Q: What surface of the target does the binder cover?

A: The target is a STAS/SEC14 domain-containing protein from Flavobacteriales. The binder, a nanobody, covers one side of a helix and the neighbouring strands, where aromatic side chains lie among polar and charged ones.

Q: Here are the sequences, each numbered sequentially, with no antibody numbering scheme.

Target: MKYKFYKDIIETTGTIILGVMPEEEKINVLFRFGDSGWTPQKIQTLIEGVEHSKNKESDVSFDWQNEDVFFRSNKYGVFFVDLMKQRAGEKSKKQDLDLNHDEFIKFLQDFKKFVEENS

Starting nanobody: EVQLVESGGGLVQAGGSLRLSCAASGFPVRLYLLGWYRQAPGKQRVVVASIDLFGDTTYPDSVKGRFTISRDNAKNTVYLQMNSLKPEDTAVYYCAKINPRDGSVDHWGQGTQVTVSS

Modelled complex:
């Protein structure tokens, strides 16, 4: 996957956004991870949830969302829904992106490192 | 297999306190959205506390300041501390694993009765 990270400041409030700039259209939903209040510990919690969801003997998924993106991670992989697109009426698919666990964990590790360096 | 087992219910006088426990198995409580619901006789189950994977909590106004949800990750257990209990808090209390997408409940506990006498 091709992506970069960014730090932005909302001029009107001074709020710091740490986020993701996808460089491939198929992963555009990852843009929705841009948010205020990211910490390395919050990202580490997501990594642990995705790792836990790999258990083939469990039907328990690890699910997470913010306002704009939802993902479900289970023994089959990681499945994303763009909630902002859904609110705008775009519903051509059940999910907007599928990743294997290691692809998503790599992304989260990269994002965690970026957050550590920019917090 | 996911299981949620509530305990700690009982009879208490108004103004008293109780602590409910929910022992979870089949998943780590640290990583999920969990809540306490209650059901009074003849009424629907309603949420009275929730805690997410980041430790953020929510409460309806009817219990805010009196009820506190917490968890002990080492014991895989979720708690509800109930203070300043009122007769209107009388209900069966349920532990729940909540789907964050739509707020529906994936799994319920069996419930524990709380009775607050005036």
């Amino acid at each position: 996957m091709k992506y970069k990270f960014y730090k932005d400041i909302i001029e009107t409030t001074g709020t710091i956004i740490l986020g993701v700039m996808p460089e491939e259209e198929k992963i555009n939903v990852l843009f929705r991870f841009g948010d205020s209040g990211w910490t390395p510990q919050k990202i580490q919690t997501l990594i642990e949830g995705v790792e836990h969801s790999k258990n083939k003997e469990s039907d328990v998924s690890f699910d997470w969302q913010n306002e704009d993106v939802f993902f479900r991670s289970n023994k089959y992989g990681v499945f994303f829904v763009d909630l902002m697109k859904q609110r705008a009426g775009e519903k051509s698919k059940k999910q907007d992106l599928d990743l294997n666990h290691d692809e998503f964990i790599k992304f989260l590790q990269d994002f965690k490192k970026f957050v550590e360096e920019n917090s | 297999e996911v299981q949620l087992v509530e305990s700690g219910g009982g009879l208490v006088q108004a103004g008293g306190s109780l602590r409910l426990s929910c022992a979870a198995s089949g998943f780590p409580v640290r990583l999920y959205l969990l809540g306490w619901y209650r059901q009074a006789p003849g009424k629907q189950r309603v949420v009275v506390a929730s805690i997410d994977l980041f430790g953020d909590t929510t409460y309806p106004d009817s219990v805010k300041g009196r009820f506190t949800i917490s968890r002990d990750n080492a014991k895989n257990t979720v708690y509800l501390q109930m203070n300043s209990l009122k007769p209107e808090d009388t209900a069966v209390y349920y532990c729940a694993k909540i789907n964050p997408r739509d707020g529906s409940v994936d799994h319920w506990g069996q419930g524990t009765q709380v009775t607050v006498s005036s």

What kind of evidence do the answers rest on?

A: Every structure and every change in binding is a computed prediction, and none is measured.

Q: Does the binder mutant Y32L with R101T undermine what the starting design does well?

A: Yes, it is predicted to bind worse. Y32 in CDR1 rests against target V60 and hydrogen-bonds to the backbone of target S61, while R101 in CDR3 lies against target F70. The mutant has no reliably modelled position on the target, and the loss cannot be assigned to either mutation.

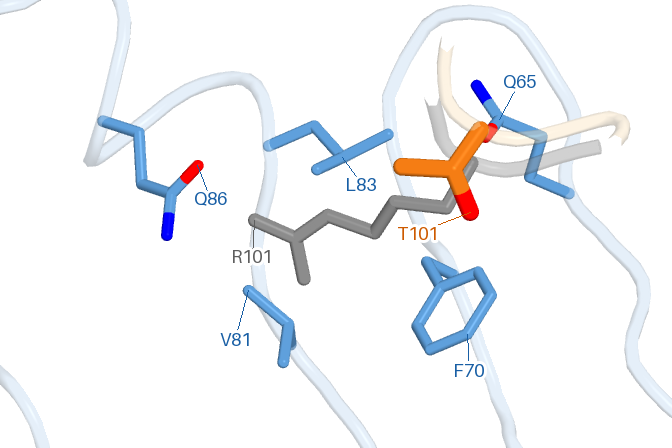
R101T near target Q65, F70 and V81, with the old side chain gray, the new one orange and target residues blue. Each close-up shows one of several predicted models, with close polar atoms joined by dashes; a bond that most other predictions lack is treated as absent in the text.

Q: Say whether L31M with Y32F raises binding.

A: It doesn't; predicted binding falls sharply. L31 in CDR1 nestles among target E48, G49, H52 and F62. Methionine is longer and more flexible, and phenylalanine lacks tyrosine's hydroxyl. Either could matter, but the complex is too uncertain to show new contacts.

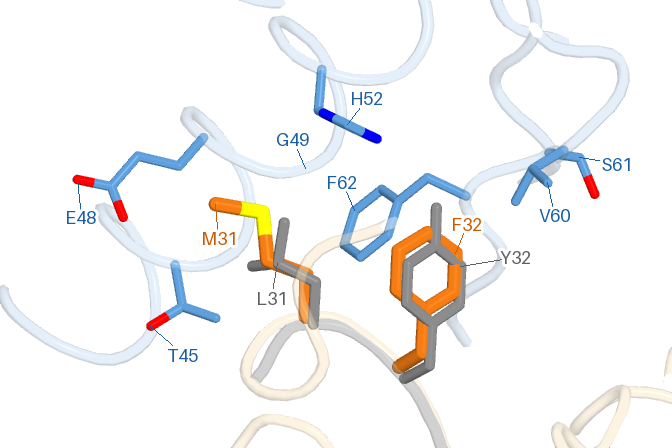
L31M and Y32F near target E48, H52, V60 and F62.

Q: Does R101K retain, exceed or fall short of the starting design's binding?

A: It is predicted to retain it, and is not carried forward. Lysine keeps the contact with target F70, and its backbone hydrogen-bonds to target Q65. One long, positive side chain seems able to replace another here.

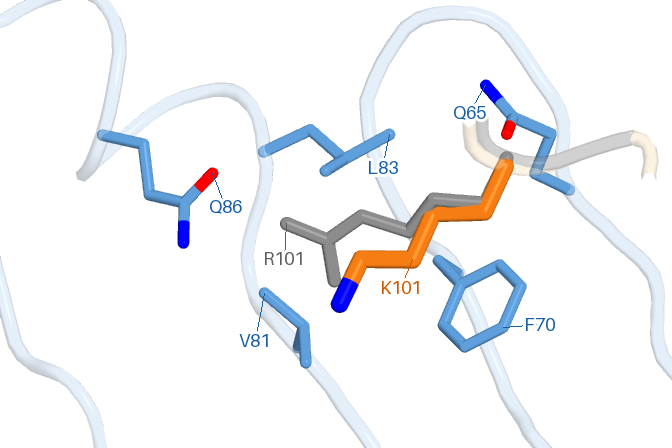
R101K near target Q65, F70 and V81.

Q: Is L53W a gain or a loss, in your view?

A: Seemingly a loss, by the prediction. L53 in CDR2 sits between target T45 on the helix and target F62 and W64 on a strand. Tryptophan is probably too bulky for that space, though there is no dependable bound structure to confirm it.

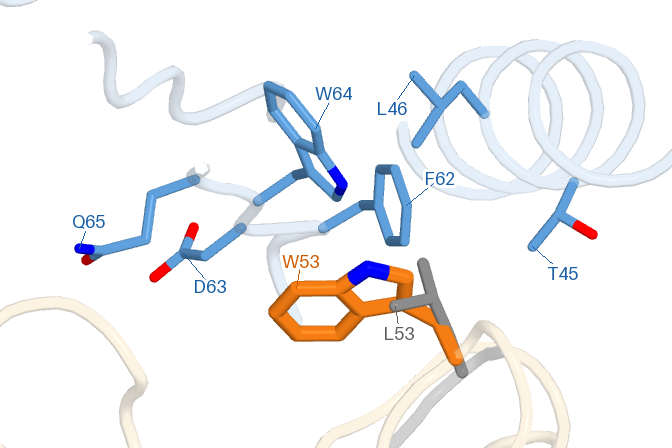
L53W near target T45, F62 and W64.

Q: Rate Y32H as a change to the binder.

A: Highly beneficial in the prediction, and this mutant becomes the best design so far. Tyrosine's contact with target V60 and hydrogen bond to target S61 give way to a histidine that only grazes target V60, S61 and F62. A smaller polar ring may be easier to accommodate, but the contacts don't explain so large a gain.

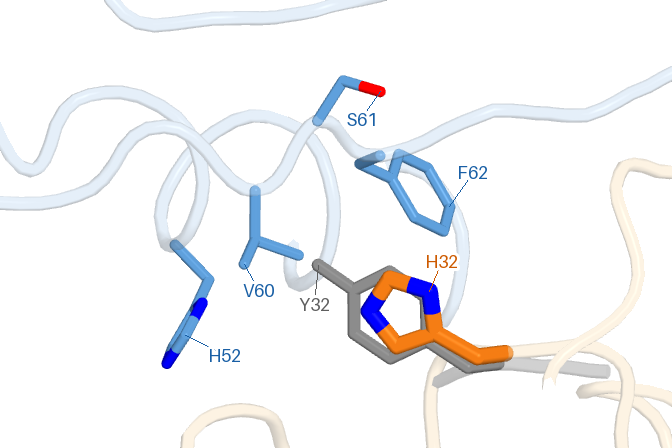
Y32H near target V60, S61 and F62.

Q: So if I add P100V, does binding go down?

A: No, predicted binding goes up, and P100V joins Y32H. Proline at this CDR3 position meets only target D63, whereas valine reaches target D63, W64 and Q65. Covering more of the strand plausibly outweighs the loss of a backbone hydrogen bond from binder R101 to target Q65.

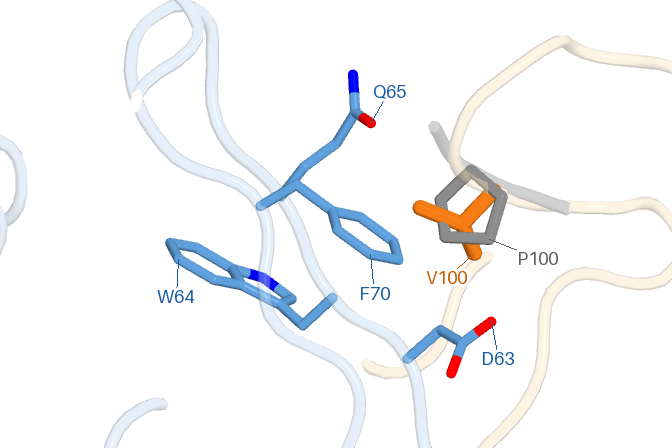
P100V near target D63, W64 and Q65.

Q: Does L53F with F54M undermine the best design so far?

A: Yes, severely, according to the prediction. Beside L53, binder F54 lies against target K42, T45, L46 and W64. The pair puts a ring where leucine meets target F62 and W64 and removes the ring next door. No convincing complex emerges, perhaps because the hydrophobic shapes no longer match.

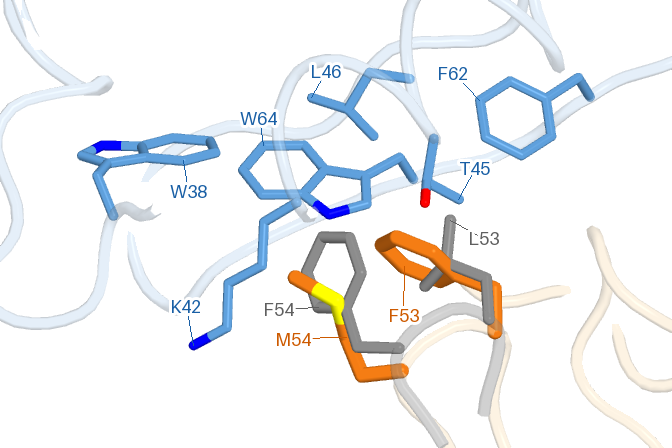
L53F and F54M near target K42, T45, L46, F62 and W64.

Q: Say whether L53H with V100Y raises binding.

A: It doesn't; it greatly lowers predicted binding, and the binder's placement becomes uncertain. Histidine brings polarity to leucine's site by target F62 and W64, and tyrosine adds bulk where valine meets target D63, W64 and Q65. Either or both could be responsible.

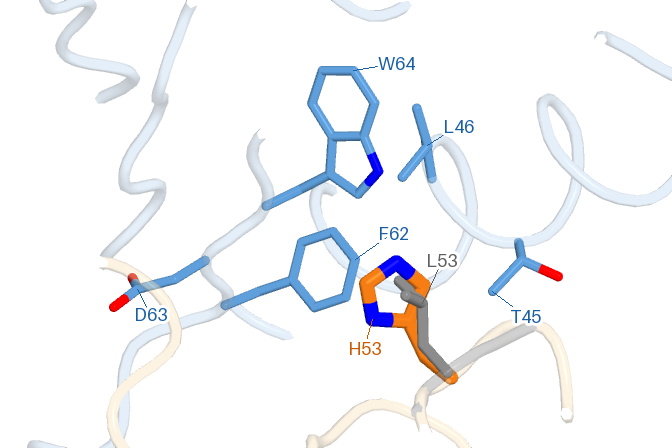
L53H near target T45, F62 and W64.

Q: Does V100T retain, exceed or fall short of the best design so far?

A: It is expected to fall short. Threonine still touches target W64 and Q65 but loses target D63. It has nearly valine's shape, with a hydroxyl replacing a methyl, which suggests that a fully nonpolar side chain suits this spot better.

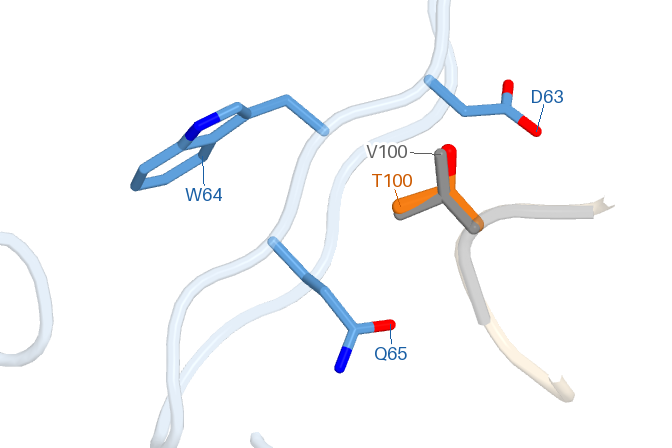
V100T near target D63, W64 and Q65.

Q: Would you call F54L a gain or a loss?

A: A large predicted loss. Phenylalanine spans target K42, T45, L46 and W64, while the leucine mutant cannot be placed with confidence. Leucine is also hydrophobic, so the broad, flat ring is probably what counts.

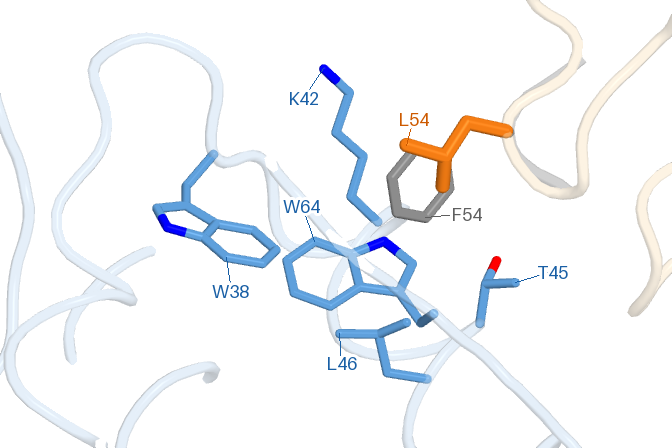
F54L near target K42, T45, L46 and W64.

Q: How do you rate R101Y?

A: Most likely neutral for predicted binding, so arginine stays. In the best design so far it leans on target F70 and V81. Tyrosine keeps the first contact and trades the second for a hydrogen bond to target Q86, apparently an even exchange.

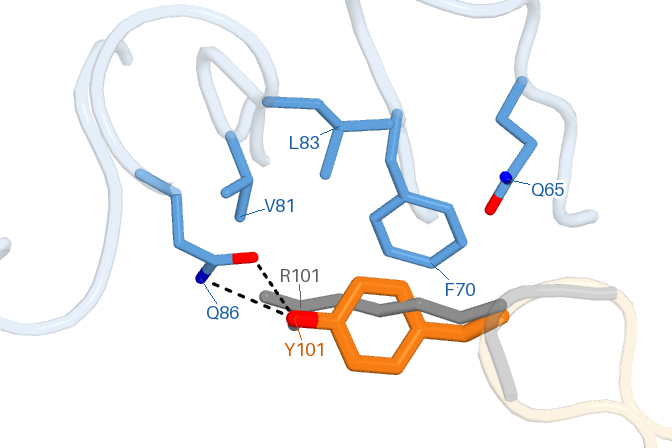
R101Y near target F70, V81 and Q86.

Q: If I introduce F54V, does binding go down?

A: Yes, predicted binding drops steeply, with no trustworthy model of the new contacts. Valine is shorter than leucine and presumably also fails to fill the ring's place between the target's helix and its W64.

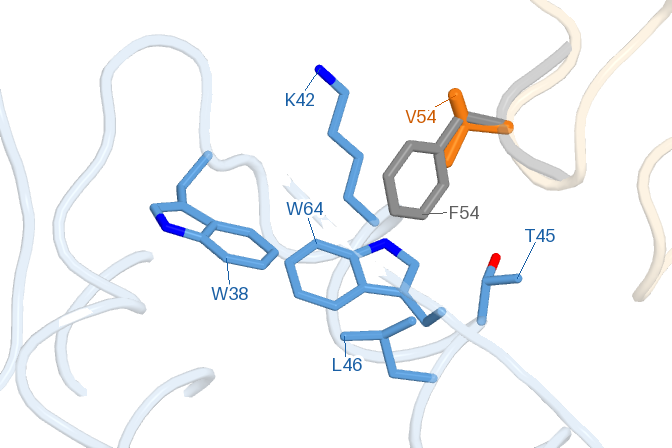
F54V near target K42, T45, L46 and W64.

Q: Does P28H with R30H undermine what the best design so far does well?

A: No, it builds on it, with better predicted binding, and both CDR1 mutations are kept. H28 touches target H52, as proline does. At binder position 30, arginine's salt bridge to target E48 becomes a hydrogen bond, with the histidine also lying against that glutamate. The snugger fit may help, but this pair alone cannot show which mutation earns the gain.

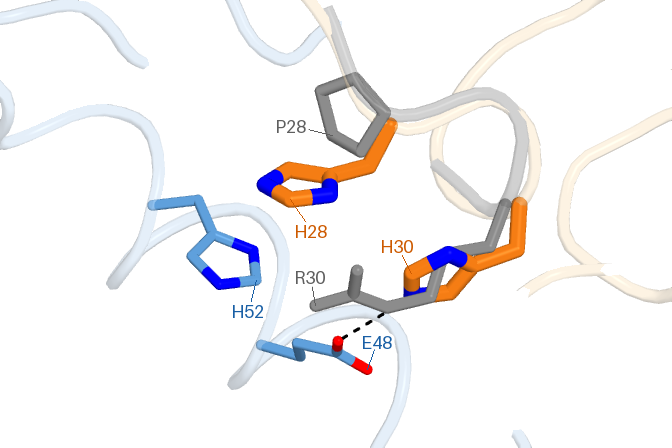
P28H and R30H near target E48 and H52.

Q: Say whether R101I raises binding.

A: It doesn't; computed binding is far weaker. Isoleucine keeps target F70 but loses target V81, and neighbouring binder V100 comes away from target W64 and Q65. Branching close to the backbone may shift CDR3, spreading the damage beyond the mutated residue.

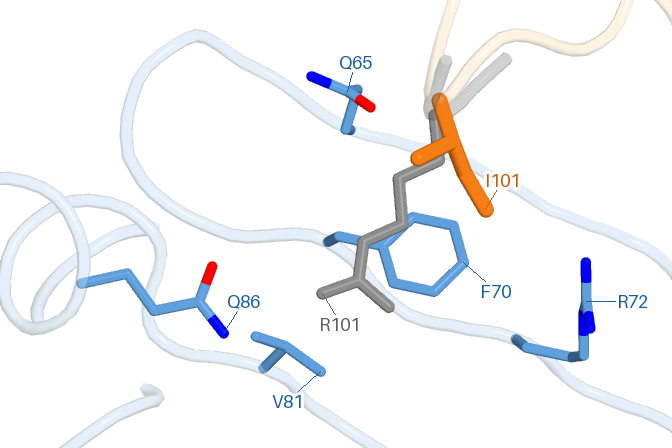
R101I near target Q65, F70 and V81.

Q: Does H32S retain, exceed or fall short of the best design so far?

A: Its predicted binding falls short. Histidine brushes target V60, S61 and F62, whereas serine makes no consistent contact. That light touch may be useful, or the ring may help shape CDR1.

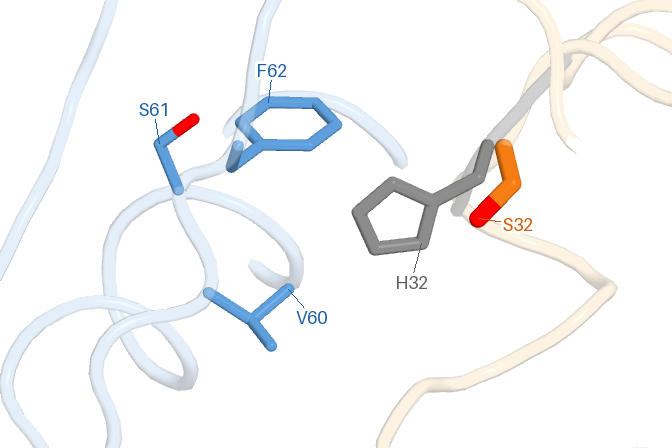
H32S near target V60, S61 and F62.

Q: Is L53I with R101A a gain or a loss?

A: Seemingly neither; the prediction is a wash, and neither mutation is kept. Isoleucine meets target T45, F62 and W64 just as leucine does. Alanine still touches target F70, though not V81. Unless the two effects cancel, position 53 accepts a similar aliphatic residue and position 101 can do without its charge.

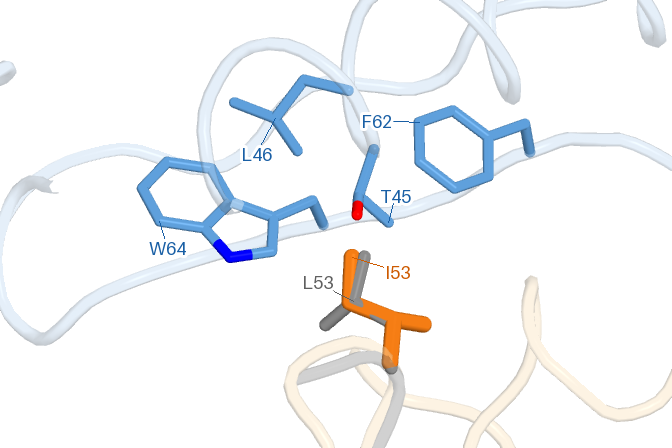
L53I near target T45, F62 and W64.

Q: Rate H30R as a change to the binder.

A: Most likely harmful to predicted binding, so histidine stays. Arginine restores the salt bridge to target E48 in place of histidine's hydrogen bond and close contact. With binder H28 unchanged, this isolates a benefit of H30, and suggests that fit matters more here than pairing opposite charges.

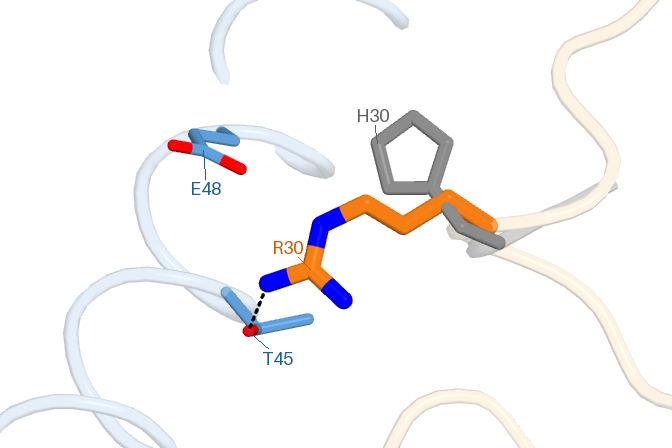
H30R near target T45 and E48.

Q: Which design is best overall?

A: The one carrying P28H, R30H, Y32H and P100V. It is predicted to bind far better than the start, and its interface is modelled with confidence.

Final nanobody: EVQLVESGGGLVQAGGSLRLSCAASGFHVHLHLLGWYRQAPGKQRVVVASIDLFGDTTYPDSVKGRFTISRDNAKNTVYLQMNSLKPEDTAVYYCAKINVRDGSVDHWGQGTQVTVSS

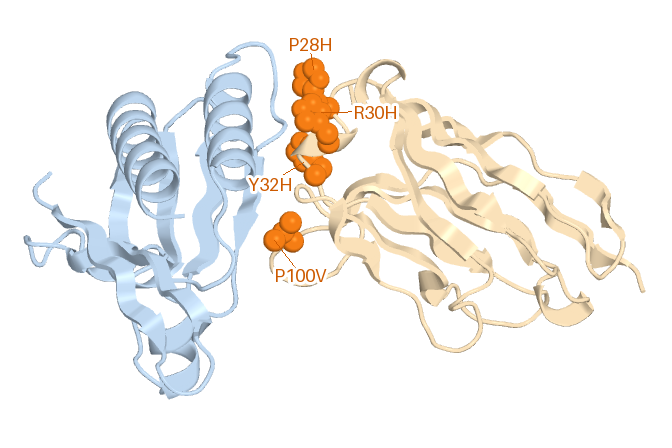
The whole final complex, with the target pale blue, the binder pale orange and the side chains that differ from the start as orange spheres.

Q: What does this target want from a binder?

A: The predictions favor a hydrophobic centre, with binder L31, L53 and F54 set against the target's helix and its F62 and W64. Position 54 prefers phenylalanine's ring, and position 53 a medium aliphatic side chain, leucine or probably isoleucine. Along the target strand, valine at binder position 100 does better than proline or threonine.

In CDR1, they favor histidine over arginine at position 30, facing target E48, and histidine over tyrosine or serine at 32, despite its faint contacts. Histidine at 28 is compatible, with no benefit of its own established. Binder position 101, by target F70, is more permissive, accepting arginine, lysine, tyrosine and, alongside L53I, alanine.

The predictions argue against smaller aliphatic residues at binder position 54, rings at 53 (shown in isolation only for tryptophan), and isoleucine at 101, which costs its neighbour V100 its contacts with target W64 and Q65.